The target is an HTH dtxR-type domain-containing protein from Hornefia, or possibly one domain of it: MKLTSSHLKYLLAIYEIAKETPEVSSSGIARKLSVSKPSVSTMLVSLQERGFLVKERYGKVHLTDSGYQIARRISENVDTLVDNLPKTGLALTSGEIHAIACIVATEMPDKNFTSV

The starting binder is an antibody Fv: VH: QVQLQETGGGLVQPGGSMKISCVTSGFNFRNYDMSWVRQSPGKGLEWVAEIQNYYSGSTTYYAPSVKGRFTVSRDDSQNMVYLQMNNLRAEDTGIYYCAQILGDAGAFQYWGQGTTVTVSS VL: DIVLTQTPLTLPVSPGQRATISCRASQSLIYDGDDYLNWYQQKPGQPPKLLVHAASILASGVPARFSGSGSGTDFTLTIHPVEPEDFATYYCQQGYSRILTFGGGTKLEIK

Co-folded model of the target and the binder:
């Protein structure tokens, strides 16, 4: 029942794409995560089996209620990290800050996520 | 493990009606599109009907050969999909499979064992 | 309706050999860079079993001796090496159209 960091990275990616476009596609996920389309397909099947998303025939991906709750929580952690990383004094660009925040948020110990 | 089991087939006269059912287990049923597919020696494998998942609005679609005569429905609380078949014709004879649709490329990921519908005088 | 033409209709092979089954679509099956073509195995008295989806992605639990290839209108299922349990009928199916269709089947025969 435990989600891997890879699962969380996909849920976060889907959530972030949905903010920018009305349609979340497998090709869009592959580009955002720099992974192959077959890898995306395999992971989307796994996440759907676990109940976190549905994939429509023409490539549209929808988060379920439970997938959305997890992705939103990760995104809130990303926002907190983005706000606070510059305060560390590290010389980071805004792109680097977001990338590090996503890595940390998806690798953090999961005290606040529950299995659904 | 994923299980799908069709029931309700049998012998029916032309013009008659029949309802077949599929009980499912081992997956989050309401999150999946479901389909009926039939198989006969004369027509091979033929898609019949689809009902979409809860998040897609549970919308129904039909093959032209059955539209207006068949109705697909689902009960997400019981993990069941149904096919009501009215005004049956000889060409509706076949094995009817319930299948889980995988959104990737519209594949039929898991299939039941099928139930036989025979339309004969 | 999209017509899927499978060749050959019957393919005799010996165990250990390579089997190549063709499926040709009456129009391109590409949507958003993905090929909407799937492959199934069906043994007598059993339902079809998904082998390959999206032209080339193996379904869970399918042995690596199965592979799918091709794009657009021309698709191939390859079995190498053929095992005795691979005797069956193989079908392609397109999910591109609202009206889904299947190929007529290819019967893989031992010897």
């Amino acid at each position: 029942m435990k989600l891997t960091s890879s699962h969380l990275k996909y849920l976060l990616a889907i959530y972030e794409i949905a903010k920018e476009t009305p349609e979340v596609s497998s090709s869009g996920i592959a580009r955002k995560l720099s992974v192959s389309k077959p890898s995306v397909s395999t992971m989307l099947v796994s996440l759907q089996e676990r109940g976190f998303l549905v994939k429509e025939r023409y490539g549209k991906v929808h988060l379920t209620d439970s997938g959305y709750q997890i992705a939103r929580r990760i995104s809130e952690n990303v926002d907190t990290l983005v706000d606070n990383l510059p305060k560390t004094g590290l010389a980071l660009t805004s792109g680097e800050i977001h990338a590090i925040a996503c890595i940390v948020a998806t690798e953090m110990p999961d005290k606040n996520f529950t299995s659904v | 493990q994923v299980q799908l089991q069709e029931t309700g087939g049998g012998l029916v006269q032309p013009g008659g009606s029949m309802k077949i059912s599929c009980v499912t287990s081992g997956f989050n049923f309401r999150n999946y599109d479901m389909s009926w597919v039939r198989q006969s020696p004369g027509k091979g494998l033929e898609w019949v009907a689809e009902i979409q998942n809860y998040y897609s609005g549970s919308t129904t679609y039909y093959a032209p050969s059955v539209k207006g005569r068949f109705t697909v429905s689902r009960d997400d609380s019981q993990n069941m999909v149904y096919l009501q078949m009215n005004n049956l014709r000889a060409e509706d004879t076949g094995i009817y499979y319930c299948a889980q649709i995988l959104g990737d490329a519209g594949a039929f990921q898991y299939w039941g064992q099928g139930t036989t519908v025979t339309v004969s005088s | 309706d999209i017509v899927l033409t499978q060749t050959p209709l019957t393919l005799p092979v010996s165990p250990g050999q390579r089997a190549t089954i063709s499926c040709r679509a009456s129009q391109s099956l590409i949507y958003d860079g993905d090929d909407y073509l799937n492959w199934y195995q069906q043994k007598p008295g059993q339902p079809p079993k998904l082998l390959v989806h999206a032209a080339s992605i193996l379904a869970s639990g399918v042995p690596a001796r199965f592979s799918g290839s091709g794009s657009g209108t021309d698709f191939t299922l390859t079995i190498h090496p053929v095992e005795p349990e691979d005797f069956a009928t193989y079908y392609c199916q397109q999910g591109y159209s609202r009206i889904l269709t299947f190929g007529g089947g290819t019967k893989l025969e031992i010897k």

Numbering is sequential along each chain. Binder residues are marked VH or VL, and all others belong to the target. Nothing here was measured: every structure and binding effect is a computed prediction.

The site spans helical residues, including S27, K37, S41, V45 and Q48, and a stretch of strands and loops from G51 to T64. At the start, VH covers V45, Q48 and V54 and forms salt bridges with K55 and R57, while VL meets S27, K37, R57 and Y58. Each round is compared with the parent, the best design so far.

## Round 1: VH 55

How does VH Y55L change binding to the target? It is predicted to leave binding as is.

In CDR-H2, the tyrosine rests on V54, T64 and D65 and hydrogen-bonds to the D65 backbone. Leucine keeps only T64, while VL Y36 gains a hydrogen bond to the G59 backbone. The ring and hydroxyl seem dispensable. The parent stays.

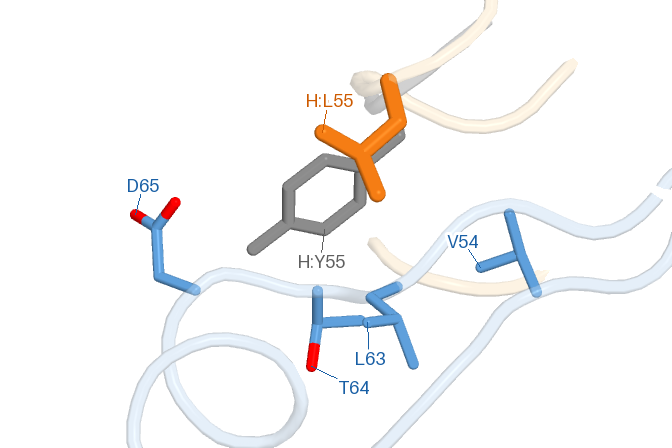
VH Y55L near V54, T64 and D65, with the old side chain gray, the new one orange and target residues blue. In every panel, a dashed line is a polar contact in that particular model; only those that persist from model to model count as bonds in the text.

## Round 2: VH 28, 53, 106 and VL 31

Would dropping VH N28S + VH N53K + VH G106K + VL Y31W from the panel mean missing a better binder? No, predicted binding declines sharply.

In the parent, VH N28 grazes E49, R50 and G51, VH N53 lies against V54, VH G106 skims R57 and VL Y31 rests on Y58. The variant cannot be placed reliably, so its contacts are unknown. A lysine near R57 could be repelled, but no replacement is isolated, and none is kept.

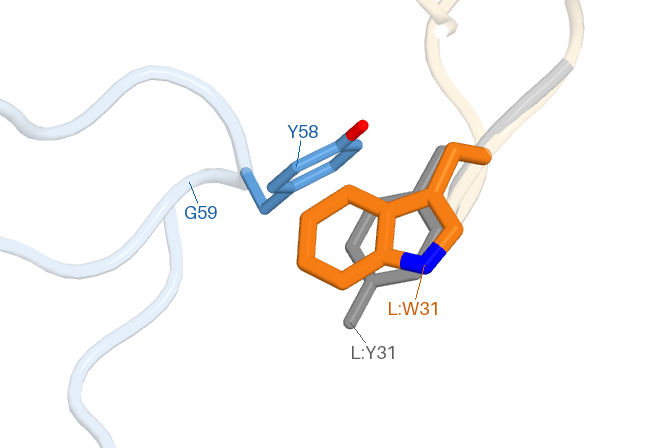
VL Y31W near Y58 and G59, with the variant laid onto the earlier design's pose.

## Round 3: VL 96

Is it true that VL Y96T would leave binding unaffected? Yes, the prediction is essentially unchanged.

This CDR-L3 position hydrogen-bonds to Y58 through its own backbone, which threonine does too, probably explaining the tolerance. VL S97 and VL R98 gain backbone hydrogen bonds, while VL Y36 loses its packing on Y58. The tyrosine is retained.

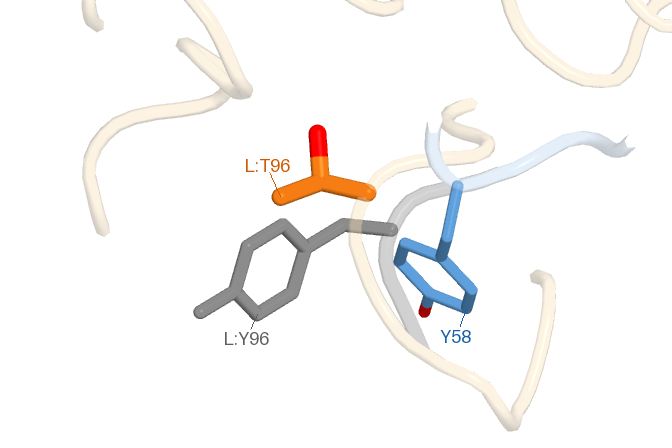
VL Y96T beside Y58.

## Round 4: VH 55

Is the interaction likely to be reinforced by VH Y55R? No, it is expected to stay about level.

Arginine gives up the tyrosine's contacts with V54, T64 and D65 and leans on H62 instead. A long, flexible side chain apparently finds an equally acceptable resting place. The parent is unchanged.

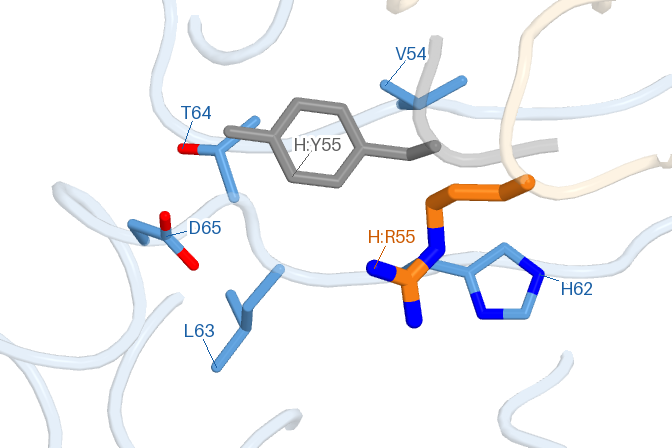
VH Y55R with V54, H62, T64 and D65.

## Round 5: VH 31

What does VH N31Q do to binding? It makes little predicted difference.

The CDR-H1 asparagine packs only against V54. The longer glutamine also reaches G51 and T64, hydrogen-bonds to the backbones of Q48 and L53, and bonds to Q48 through its own backbone. Meanwhile VH Y55 loses D65. The cost of taking an amide out of water may offset the gains. Glutamine is not adopted.

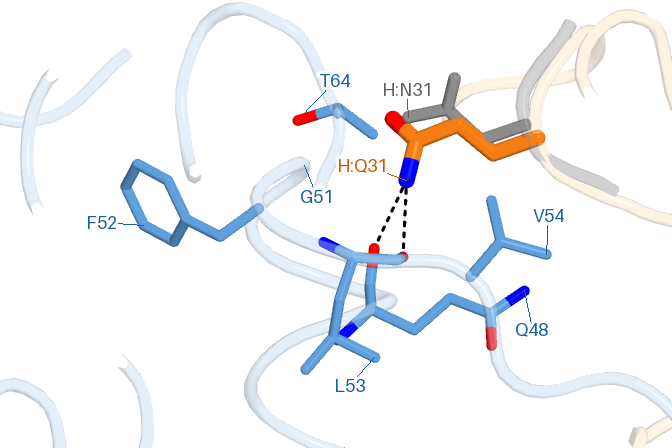
VH N31Q among Q48, G51, L53, V54 and T64.

## Round 6: VH 55 and VL 31, 36, 95

Would skipping VH Y55D + VL Y31F + VL Y36L + VL G95A mean overlooking a better binder? No, computed binding falls steeply, and the set is discarded.

No trustworthy pose emerges. The replacements put an acid where VH Y55 meets the acidic D65, alter both CDR-L1 tyrosines lying on Y58, and add a methyl group where VL G95 brushes R57 and Y58. Repulsion, lost packing and crowding are all plausible, but cannot be separated.

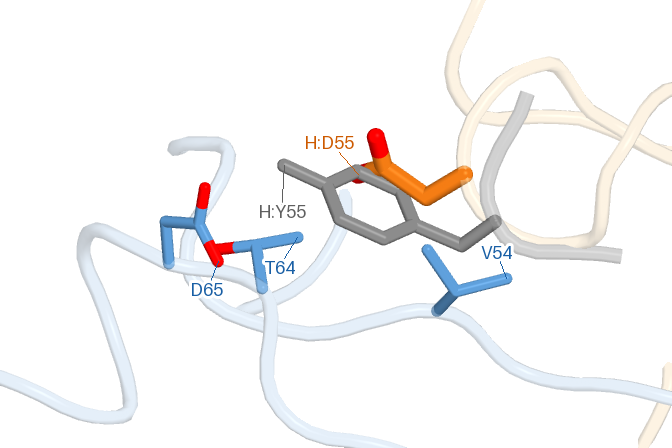
VH Y55D near V54, T64 and D65.

## Round 7: VL 31

Is binding indifferent to VL Y31W? Essentially yes, according to the prediction.

Tryptophan rests on Y58 as tyrosine does, so either ring seems to suit this aromatic neighbor. This replacement alone therefore does not account for round 2. The parent keeps its tyrosine.

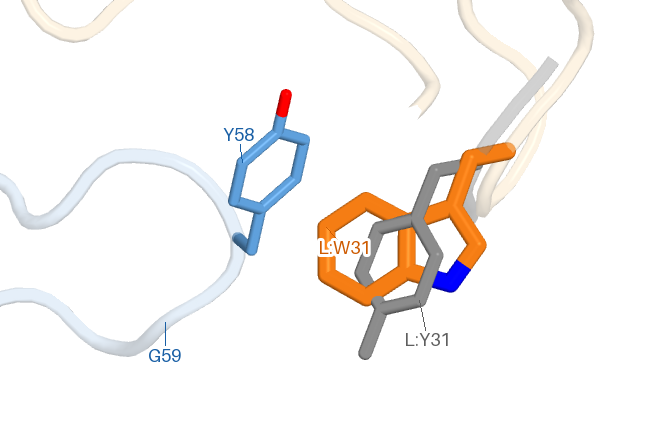
VL Y31W next to Y58 and G59.

## Round 8: VH 31

Is VH N31L likely to strengthen the interaction? Yes, predicted binding improves, and this design becomes the parent.

Leucine extends the asparagine's contact with V54 to G51 and T64, and its backbone hydrogen-bonds to Q48. VH Y55 lets go of D65, and VL S97 loses its backbone bond to R57. Glutamine covers the same patch without benefit, which suggests that this spot favors a nonpolar side chain as well as reach.

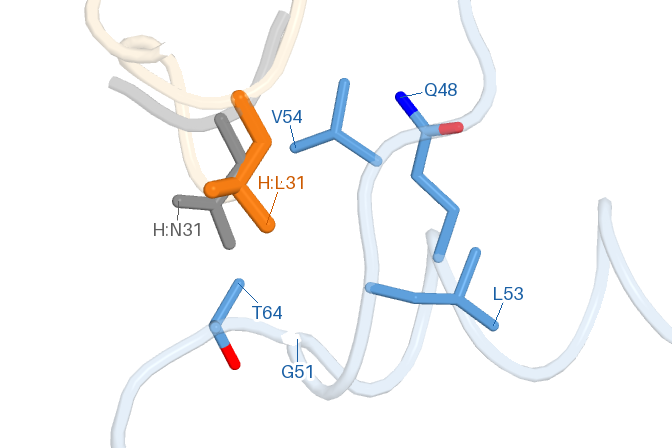
VH N31L among Q48, G51, V54 and T64.

## Round 9: VH 106 and VL 33, 100

How does binding respond to VH G106K + VL G33S + VL L100M? It is predicted to erode badly.

VH K106 presses against R57, bringing positive charges together where glycine hardly made contact. VL M100 largely loses the leucine's packing on that same arginine, and VL S33, like the glycine before it, only grazes K37. New hydrogen bonds from VL Y36 and VL S97 do not compensate. VH G106K also appears in round 2, making it a suspect, though it is never tested alone. The parent stands.

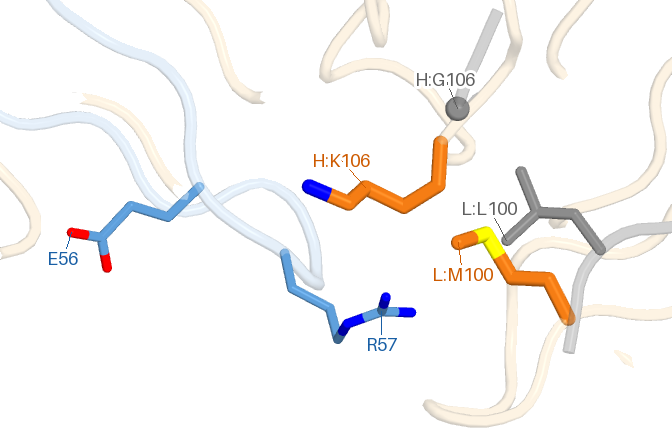
VH G106K + VL L100M around E56 and R57.

## Round 10: VL 56

Would leaving out VL S56T cost us a better binder? No, it is predicted to bind about the same.

Neither serine nor threonine at this CDR-L2 position makes lasting contact with the target, so the extra methyl group presumably has nothing to act on. Serine stays.

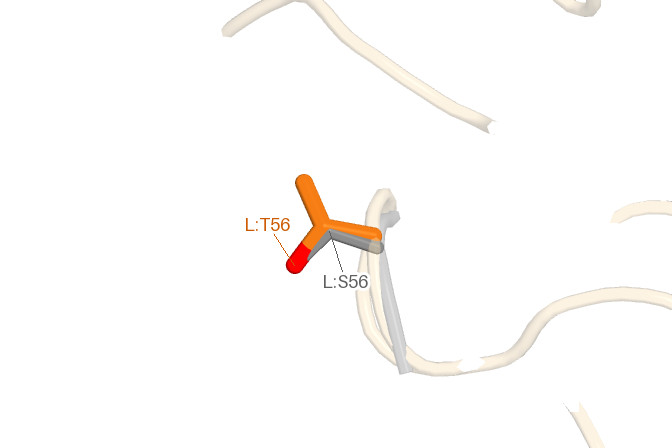
VL S56T, with no target residue close enough to be drawn.

## Round 11: VH 55

Is it true that VH Y55W makes no difference to binding? Yes, modelled binding holds roughly steady.

Tryptophan lies on V54 and T64, just as the parent's tyrosine does, and VH D104 gains packing against K55. With leucine, arginine and tryptophan all neutral, this position looks permissive. The replacement is not carried forward.

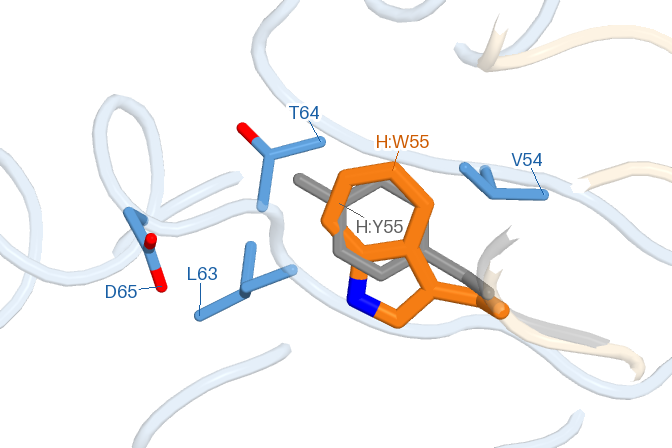
VH Y55W beside V54, T64 and D65.

## Round 12: VH 28

Should VH N28I be expected to reinforce the interaction? Yes, computed binding rises, giving a new parent.

At the rim of CDR-H1, asparagine just brushes G51, and isoleucine brushes E49, R50 and G51. Such faint contacts do not really explain the gain. Isoleucine might shelter the nonpolar parts of these residues or steady its own loop.

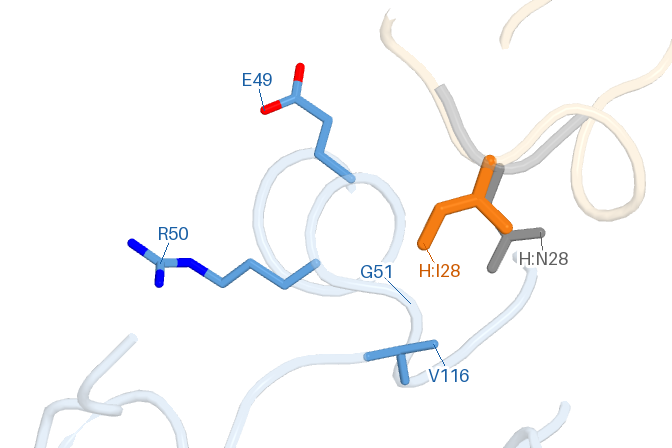
VH N28I near E49, R50 and G51.

## Round 13: VH 31, 102 and VL 36

What happens to binding with VH L31T + VH L102T + VL Y36L? Predicted binding weakens greatly, so the parent is retained.

VH T31 keeps V54 and the backbone bond to Q48 but no longer reaches G51 or T64. VH T102 loses the leucine's hold on V45. VL L36 gives up the tyrosine's packing on R57 and Y58 and its hydrogen bond to the Y58 backbone. Added packing by VH I28, VH N53 and VL L100 does not rescue the design. Smaller side chains probably leave several patches uncovered, though each one's share is unknown.

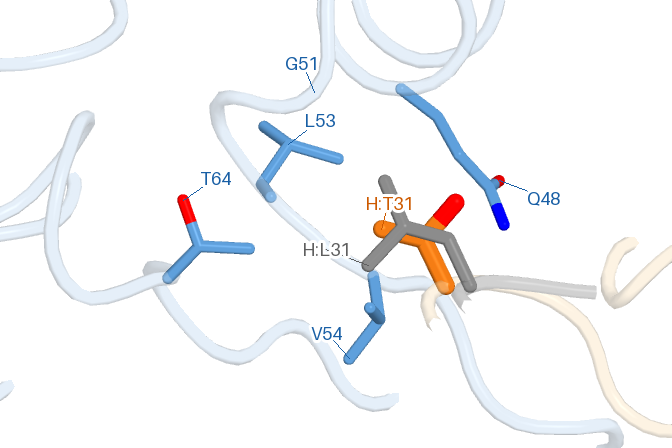
VH L31T with Q48, G51, V54 and T64.

## Round 14: VH 55, 104 and VL 57, 99

Would passing over VH Y55R + VH D104E + VL I57N + VL I99T mean missing a better binder? No, expected binding is much the same, and the set is left behind.

VH R55 keeps V54, trades T64 for H62 and hydrogen-bonds to the L63 backbone. VH E104 preserves the aspartate's hydrogen bond to S41 and salt bridge with K55, adding packing on S41. VL N57 loosens the isoleucine's contact with P38, and VL position 99 stays clear of the target. Small gains and losses may cancel.

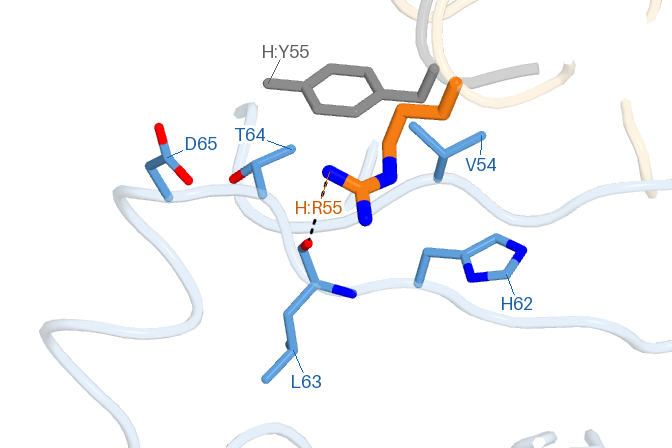
VH Y55R near V54, H62, L63 and T64.

## Round 15: VH 55, 58, 101, 104

Would binding be unaffected by VH Y55R + VH S58G + VH I101T + VH D104S? No, it is predicted to rise, and this variant becomes the parent.

VH R55 again keeps V54 and exchanges T64 for H62. VH positions 58 and 101 have no stable target contact before or after. VH S104 gives up the aspartate's bonds to S41 and K55, now only grazing them, while VH Q109 gains a hydrogen bond to E49. The K55 salt bridge thus seems expendable here. VH Y55R alone is neutral in round 4, and the contacts do not reveal which replacement helps.

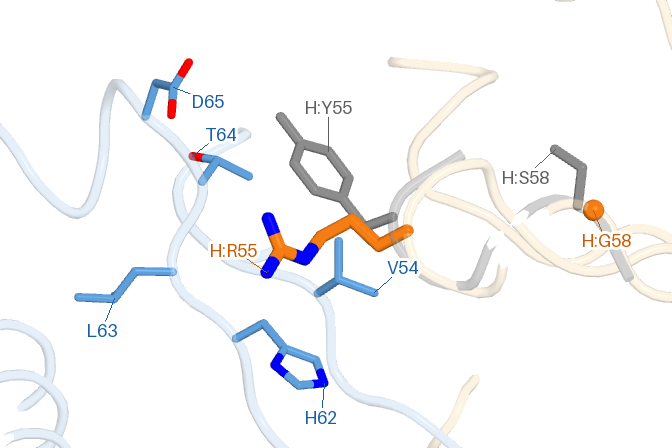
VH Y55R + VH S58G near V54, H62 and T64.

## Round 16: VH 52, 108 and VL 35

Is the interaction likely to be reinforced by VH Q52G + VH F108L + VL D35N? Yes, modelled binding improves, and all three pass into the parent.

None of these positions holds onto the target, before or after. Elsewhere, VH N53 gains a hydrogen bond to E56 and VH R55 one to H62, although VH D33 now sits near the like-charged E56 and VH Q109 loses its bond to E49. The effect is probably indirect, perhaps through a resettling of the loops, and no single replacement can claim it.

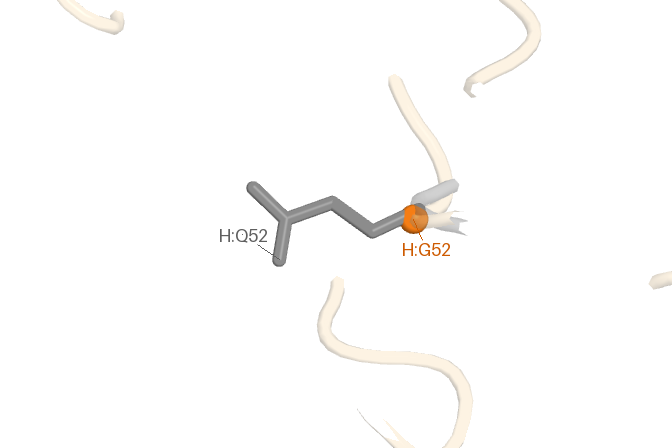
VH Q52G, with no target residue near enough to be shown.

## Round 17: VL 97

How does VL S97T alter binding? Predicted binding hardly moves.

Serine and threonine both skim R57 and Y58 from CDR-L3, and the neighboring VL R98 loses its packing on Y58. The added methyl group seems to find nothing useful, so serine remains.

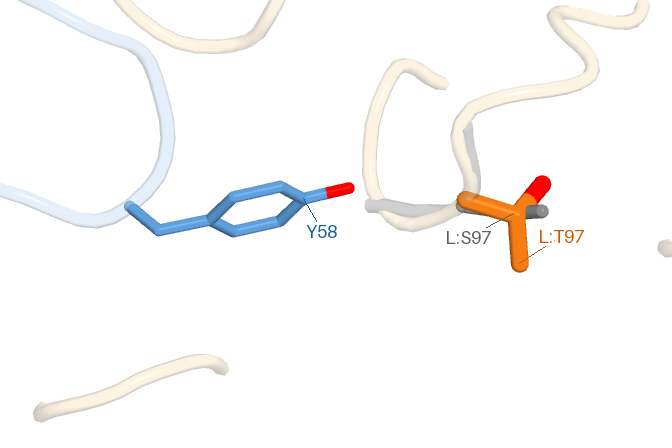
VL S97T beside Y58.

## What the predictions favor

The best design overall comes from round 16: VH: QVQLQETGGGLVQPGGSMKISCVTSGFIFRLYDMSWVRQSPGKGLEWVAEIGNYRSGGTTYYAPSVKGRFTVSRDDSQNMVYLQMNNLRAEDTGIYYCAQTLGSAGALQYWGQGTTVTVSS VL: DIVLTQTPLTLPVSPGQRATISCRASQSLIYDGDNYLNWYQQKPGQPPKLLVHAASILASGVPARFSGSGSGTDFTLTIHPVEPEDFATYYCQQGYSRILTFGGGTKLEIK

It carries VH N28I + VH N31L + VH Q52G + VH Y55R + VH S58G + VH I101T + VH D104S + VH F108L + VL D35N. It is predicted to bind far better than the starting design, with a confidently modelled interface.

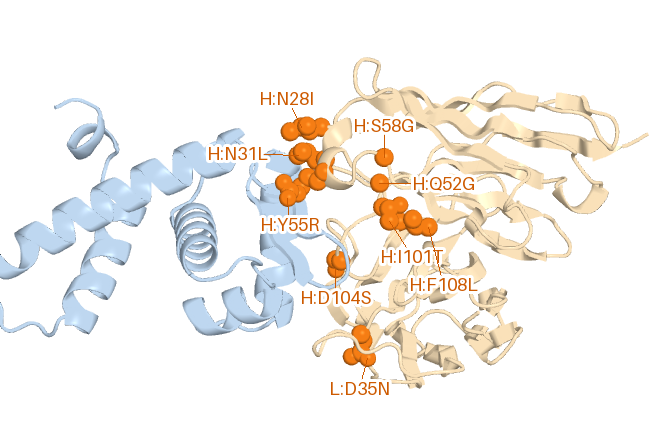
The whole final complex, with the target pale blue, the binder pale orange and side chains that differ from the start as orange spheres.

What does this target want from a binder? The clearest predicted preference is for nonpolar side chains in CDR-H1: leucine at VH 31, over G51 and V54, and isoleucine at VH 28, at the rim. These are the only replacements that help when tested alone.

The modelled interface also rests on aromatic rings, with VH Y32 against Q48, and VL Y36 and VL Y31 (or tryptophan) against Y58. Acids meet the target's basic residues, VH E50 pairing with R57 and VL D34 with K37. VL I57 covers P38, while VL D32, VH N53 and VH S104 hydrogen-bond to S27, E56 and S41, respectively. VH 55 accepts varied large side chains, and VL 96 works through its backbone.

The predictions argue against a lysine at VH 106, beside R57, and against shrinking VH L31, VH L102 and VL Y36 together, though both warnings come from combined replacements. Extra hydrogen bonds alone do not promise better predicted binding, and positions that never touch the target can still matter.